Designing a nanobody against a cation transporter

Our target is a cation transporter from Alphaproteobacteria: MPAIDTDLVMKLRPHLRISRHKQGRVRLRYKMAAISVLRQAQKAPDNQVFDTIAGVKKVEVSPLTFTLTVHYDPAVIRPEWWETLLAGSDSDARAVLERFQAA

Our starting nanobody, numbered sequentially along its chain, is: QVKLEESGGGLVQAGGSLRLSCAASGRISSIDIMGWFRQTPGKERELVAAILPAVGATHYADSVKGRFTISRDNAKSTVYLQMNSLKPEDTAVYYCAALDLARLRWYWGPGTQVTVSS

Folding the sequences together gives this model.
């Protein structure tokens, strides 16, 4: 039972990028075009993705800057996984997603 | 915990106008994005227009750009969709939607029918 909808995340990747990253805190910028992709979350049984991911502590939304800030435990989610997830090849990103597990 | 109520749908002739309203109530402080989707039978809901109420930034589907305008009244927790130059292909059920982005939680209204006759 995967905690993360892999197909959804792979569709979101082109609309997200890392705007700032410190160990334990990554800031993601999103495009409003991603809203259409996010609609697909309605087809999943439970899309509280951020609340159920092991290692994620808090997610803050900053709508004025079109950003999300994810506070995470670097002992659980390795910092380099974020770059691979958003900017790596499709196969590398999929492999990293398998490591983002339900809490 | 968030309730959305649409109004303003109905029957209109091609070239006409309608204004849809969506009032949000409940725990709305967590809502980051509001907007309108539409659905015809046998098809998935498609995005029509979205707004970030805190900043007023908007986004439109290509098929409605220049004809539809989304706006908000934050004091009333309401968003509007002004639909001008309506075409028969705009006929659909229009759903108000709200997104708590941090939780990836969508809330939907019950929908309002818009029918554009030729």
């Amino acid at each position: 039972m995967p905690a993360i909808d892999t197909d959804l995340v792979m569709k979101l990747r082109p609309h997200l990028r890392i705007s700032r990253h410190k160990q334990g805190r990554v800031r993601l910028r999103y495009k409003m075009a991603a809203i259409s992709v996010l609609r697909q979350a309605q087809k999943a049984p439970d899309n509280q993705v951020f609340d159920t991911i092991a290692g994620v502590k808090k997610v803050e939304v900053s709508p004025l800057t079109f950003t999300l800030t994810v506070h995470y435990d670097p002992a659980v989610i390795r910092p380099e996984w974020w770059e691979t997830l958003l900017a790596g090849s499709d196969s590398d990103a999929r492999a990293v997603l398998e490591r983002f597990q339900a809490a | 915990q968030v309730k959305l109520e649409e109004s303003g749908g109905g029957l209109v002739q091609a070239g006409g106008s309608l204004r849809l309203s969506c009032a949000a109530s409940g725990r709305i402080s967590s809502i980051d994005i509001m907007g309108w989707f539409r659905q015809t039978p046998g098809k998935e809901r498609e995005l029509v227009a979205a707004i970030l109420p805190a900043v007023g930034a908007t986004h439109y589907a290509d098929s409605v750009k220049g004809r539809f305008t989304i706006s908000r009244d934050n004091a009333k927790s309401t968003v509007y969709l002004q639909m001008n130059s309506l075409k028969p292909e705009d006929t659909a059920v229009y759903y108000c939607a709200a997104l708590d982005l941090a939780r990836l939680r969508w809330y939907w209204g019950p929908g309002t029918q818009v029918t554009v006759s030729s």

Every structure and ranking here is computed, with nothing measured at the bench.

We begin with D32G in the nanobody's CDR1, A54K in CDR2 and L104Q in CDR3. Asp32 rests on the target's Val61, Ala54 grazes its Pro63 and Leu64, and Leu104 meets its Ala41. The design ranks far worse, so the start remains our parent sequence. No reliable pose emerges, leaving us unable to single out a cause.

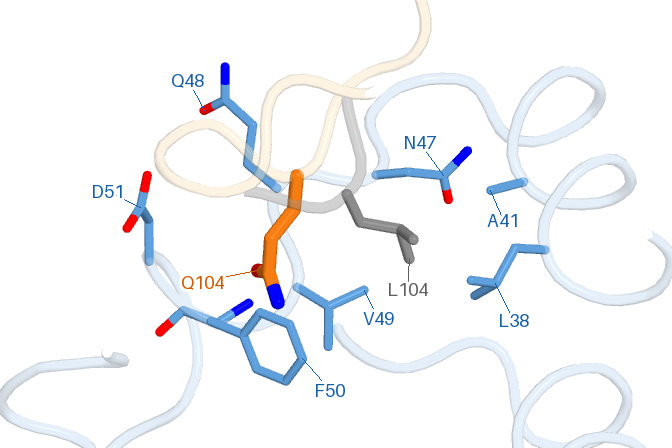
L104Q is overlaid on the earlier pose near target Leu38 and Ala41, with the old side chain gray, the new one orange and the target blue. Each close-up shows one of several predicted models, with close polar atoms joined by dashes; only those that persist from model to model count as bonds in the text.

Next come A50V and L52H in CDR2, with A102R in CDR3. Ala50 touches target Ile35, Leu52 lies against target Met32 and Phe66, and Ala102 meets target Val59. This ranks better and becomes the parent sequence. The pose shifts, bringing Val50 to target Met32 and Arg102 to target Pro63. His52 keeps the leucine's partners, adds target Leu64 and Pro63, and hydrogen-bonds to the proline's backbone. That bond, impossible for a leucine side chain, may help, though the changes share the credit.

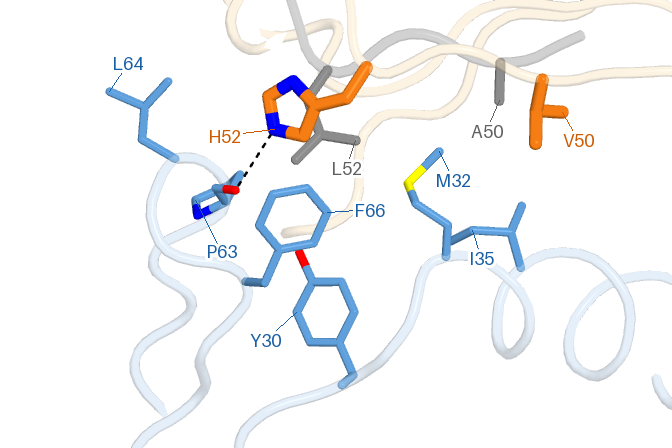
L52H and A50V are shown with target Met32, Ile35, Pro63 and Phe66.

Now take A57W alone, in CDR2, where alanine touches target Met32 and Phe66. The design ranks worse and is set aside. Tryptophan keeps Phe66 but loses Met32, and binder His52 loses its backbone bond. In this version of the loop, the large ring seems to unsettle its neighbours.

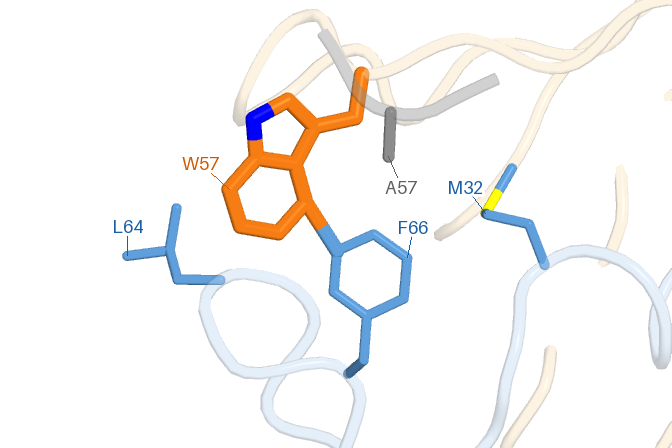
A57W is shown beside target Met32, Leu64 and Phe66.

We turn to V55I in CDR2, with L101F and L104V in CDR3. Val55 contacts target Leu64 and Phe66, Leu101 contacts target Tyr30 and Pro63, and Leu104 only skims the surface. This ranks worse than the parent sequence. Phe101 reaches target Ile35, Leu38 and Val61 but leaves Pro63, Ile55 leaves Leu64, and Val104 stays peripheral. Perhaps the new packing cannot repay what it displaces.

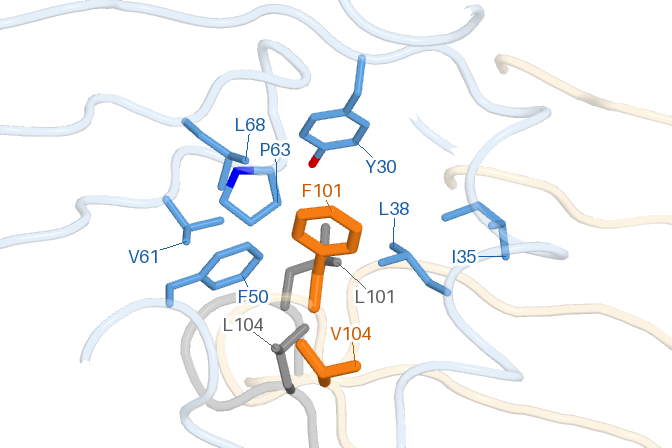
L101F and L104V appear with target Tyr30, Ile35, Leu38 and Val61.

Consider P53V and V55I in CDR2, with D100N in CDR3. Of the old residues, only Val55 has steady partners, target Leu64 and Phe66. The result ranks better, and all three changes carry forward. Ile55 touches just Phe66, while Val53 and Asn100 make no lasting contact. The contacts don't explain the gain; altered loop shape or the removal of a negative charge might.

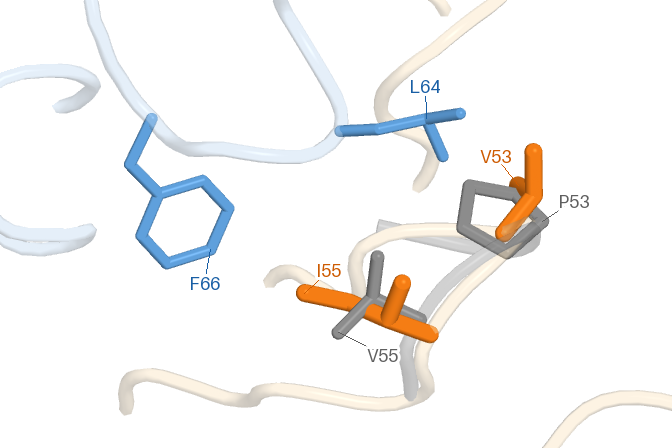
V55I and P53V are drawn with target Leu64 and Phe66.

The next design combines D32V in CDR1 with I51M and H59W in CDR2. Asp32 sits against target Pro63, Ile51 brushes target Met32, and His59 covers target Met32 and Ala33. It ranks far worse, and the nanobody cannot be placed with confidence. Crowding by tryptophan or loss of the aspartate could be responsible.

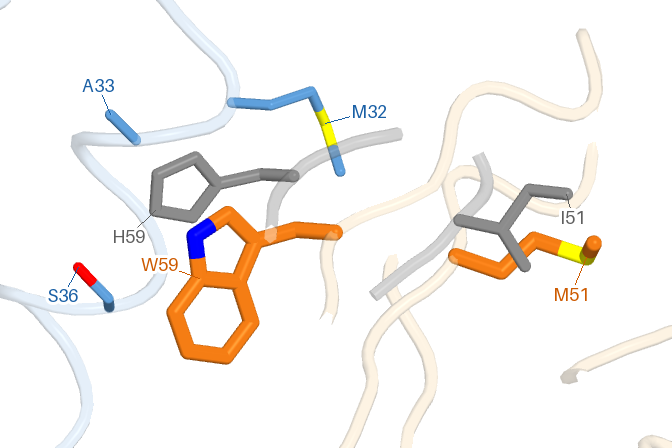
H59W and I51M appear near target Met32, Ala33 and Ser36.

What about D32E, H52Y and H59Y, in the same loops? Asp32 and His59 have the partners we just saw, while His52 touches target Met32 and Phe66 and bonds to the backbone of target Pro63. The ranking is far worse. Tyr52 hydrogen-bonds to target Tyr30 instead, Glu32 makes only glancing contact, and Tyr59 keeps the histidine's partners. The longer side chains at 32 and 52 may fit poorly around Pro63.

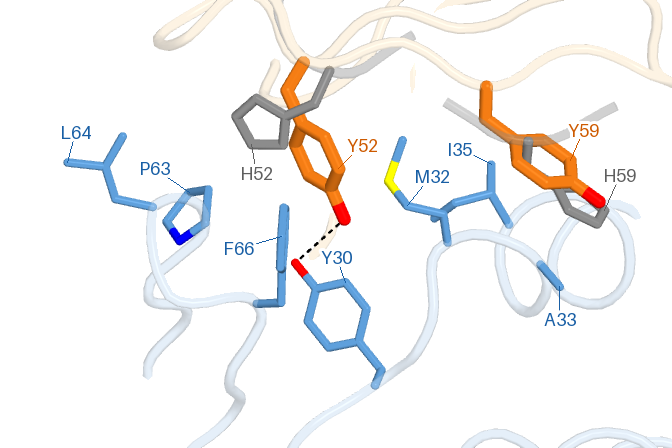
H52Y and H59Y are shown with target Tyr30, Met32, Ala33 and Pro63.

From the same parent sequence comes I51V in CDR2, with L99F and R102L in CDR3. Ile51 grazes target Met32, and Leu99 touches target Ile35. Arg102 lies along target Val61 and Pro63, hydrogen-bonding to the valine's backbone. This design ranks far worse. Val51 still grazes Met32 and Phe99 adds target Leu38, but Leu102 scarcely reaches Val61. Losing arginine's length and hydrogen bond is a plausible cause.

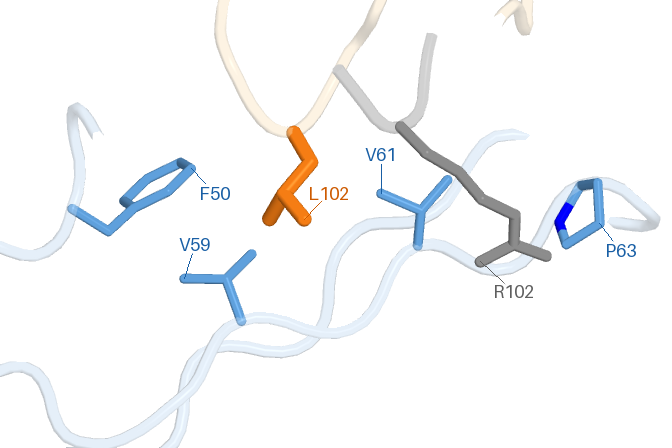
R102L is drawn beside target Val61 and Pro63.

Now each loop gets a smaller residue, through D32S, A54G and L104S. Asp32 contacts target Pro63, Ala54 brushes target Leu64, and Leu104 rests on target Leu38. It ranks worse, so the parent sequence stands. Ser32 hardly meets Pro63, Gly54 has no steady partner, and Ser104 moves to target Ala44. Thinner hydrophobic packing may be the cost, as binder Ile55 and Ala57 also leave target Phe66.

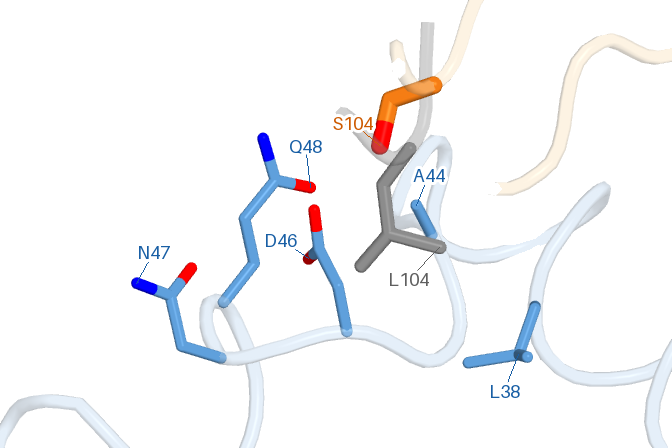
L104S appears with target Leu38, Ala44 and Gln48.

Here is A57W alone, on a parent sequence that now carries Val53, Ile55 and Asn100. Ala57 touches only target Phe66. The design ranks better, and we keep it. Trp57 spans target Met32 and Phe66, and binder Leu101 reaches Phe66 as His52 and Ile55 leave it. Earlier, this change lost the Met32 contact; here it gains it. An aromatic ring suits methionine and phenylalanine, but apparently only when the surrounding loops position it well.

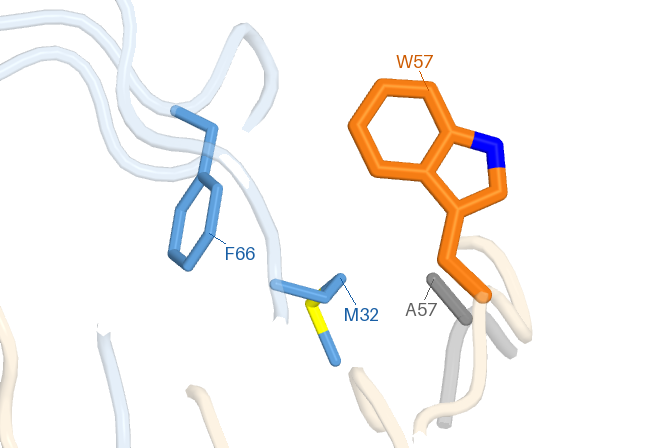
A57W is shown against target Met32 and Phe66.

We move to CDR3 for W106I. The tryptophan lies across Ile35, Leu38 and Arg39 on a target helix. With isoleucine, the design ranks far worse. Ile106 just brushes Leu38, and binder His52 loses its backbone bond. Being hydrophobic seems insufficient here, where a broad ring can cover neighbouring turns of the helix.

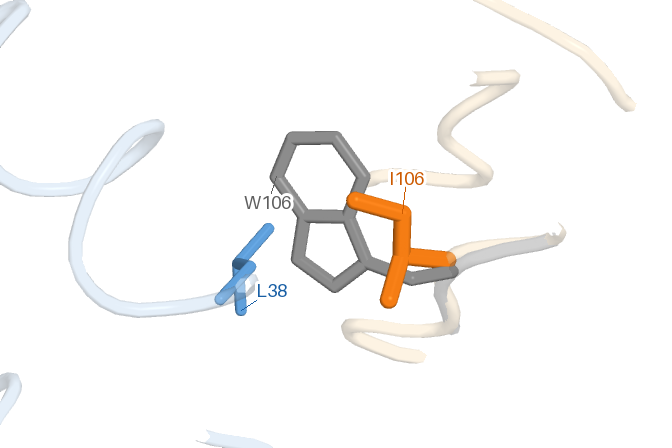
W106I appears near target Leu38, with the old binder overlaid on the new pose.

In CDR1, I33H replaces an isoleucine nestled against target Met32 and Ile35. This ranks far worse than the parent sequence. Histidine keeps both partners, but binder Leu47 and Val50 lose Ile35, and Leu101 loses a hydrogen bond to target Gln48. A polar ring probably suits this greasy patch poorly and disturbs the packing nearby.

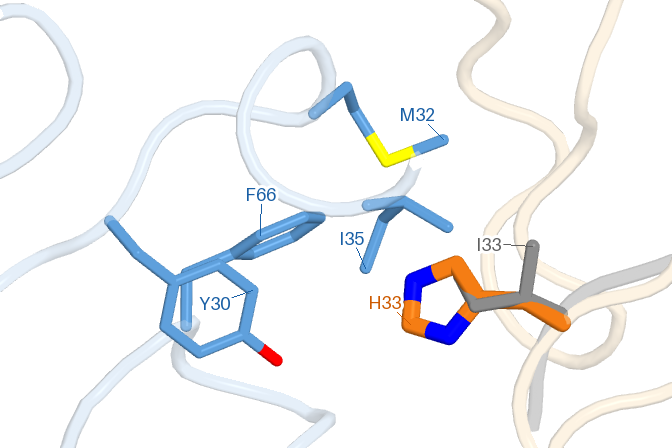
I33H is drawn with target Met32 and Ile35.

Next, V50A, W57A and R102A restore three starting alanines. Val50 touches target Ile35, and Trp57 covers target Met32 and Phe66. Arg102 contacts target Val61 and Pro63, while its backbone bonds to target Gln48. Together they rank far worse. Ala50 makes only faint contact, Ala57 keeps just Phe66, and Ala102 just Val61. The methyl groups are probably too short to bridge these surfaces.

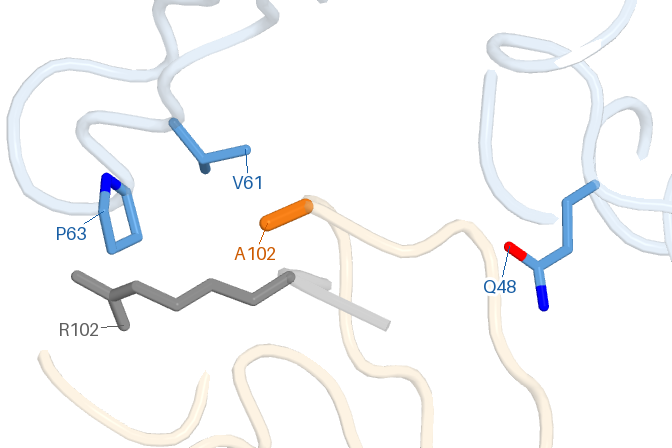
R102A is shown with target Gln48, Val61 and Pro63.

L101T changes a CDR3 leucine that sits against target Pro63 and Phe66 and bonds through its backbone to target Gln48. The result is a far worse ranking. Thr101 touches target Val61 instead, and the backbones of binder residues 101 and 102 both lose Gln48. Leucine's packing may hold the loop where those bonds can form.

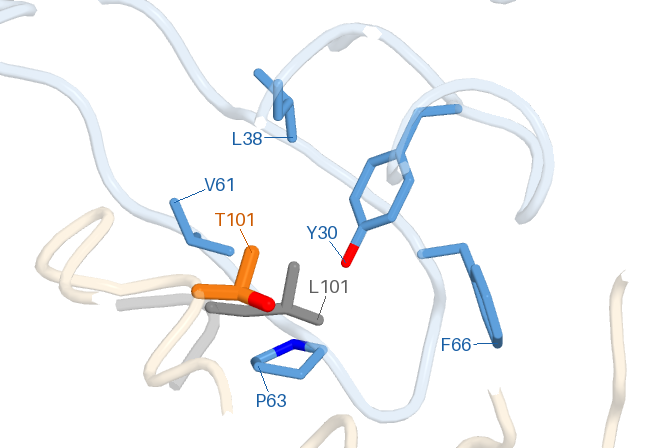
L101T appears beside target Val61, Pro63 and Phe66.

Another design spans the loops with D32N, A54L and L101F. Asp32 touches target Pro63, Ala54 skims target Leu64, and Leu101 has its usual hold on target Pro63, Phe66 and Gln48. It ranks far worse. Asn32 loosens, Leu54 settles on Leu64, and Phe101 adds target Tyr30 and Val61. However, the bonds to Gln48 disappear, as does binder Arg103's salt bridge to target Asp46. Extra bulk may be displacing useful polar contacts.

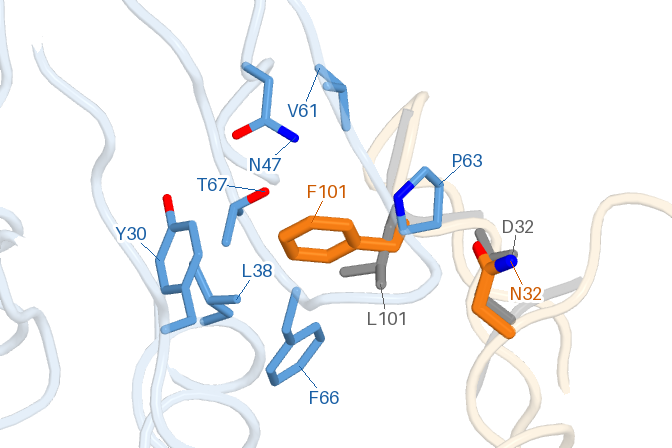
L101F and D32N are drawn with target Tyr30, Val61, Pro63 and Phe66.

Now take I55D in CDR2, with L101S and R102S in CDR3. Ile55 touches target Leu64, while Leu101 and Arg102 together engage target Gln48, Val61, Pro63 and Phe66. The design ranks far worse and yields no dependable pose. Short polar side chains presumably cannot cover this largely hydrophobic surface.

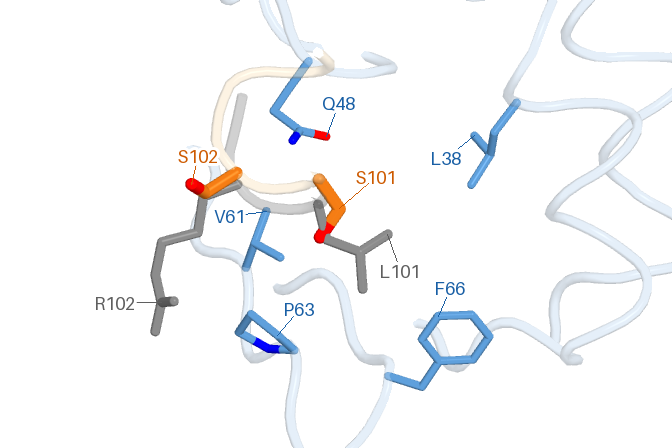
L101S and R102S are overlaid on the earlier pose near target Gln48, Val61, Pro63 and Phe66.

The best design therefore carries A50V, L52H, P53V, V55I, A57W, D100N and A102R. It ranks far better than the start, and its predicted interface is moderately confident.

Its sequence is: QVKLEESGGGLVQAGGSLRLSCAASGRISSIDIMGWFRQTPGKERELVAVIHVAIGWTHYADSVKGRFTISRDNAKSTVYLQMNSLKPEDTAVYYCAALNLRRLRWYWGPGTQVTVSS

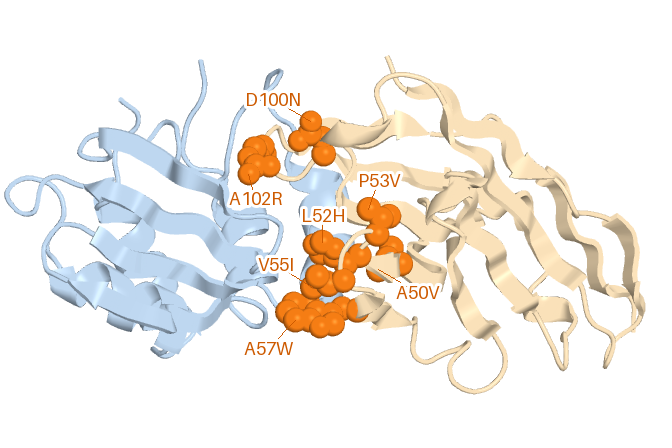
The final complex shows the target in pale blue and the binder in pale orange, with changed side chains as orange spheres.

So what does this target want? Along its helix, from Met32 to Arg39, the predictions favor hydrophobic cover, most clearly the binder's aliphatic Ile33 and broad Trp106, with Val50 and framework residues alongside. Around target Val61 to Phe66, they favor a design with leucine at 101, a long arginine at 102 and a hydrogen-bonding histidine at 52. Trp57 bridges target Met32 and Phe66, though it helps only in the background carrying Val53, Ile55 and Asn100. The modelled CDR3 also bonds through its backbone to target Gln48, while its Arg103 and Arg105 pair with target Asp46.

The predictions argue against histidine at binder position 33, threonine at 101 and isoleucine at 106. Designs that put phenylalanine at 101 or replace Asp32 also rank worse, though those changes never appear alone. Overall, added bulk is favored where it extends the packing while preserving the hydrogen bonds and salt bridges around it.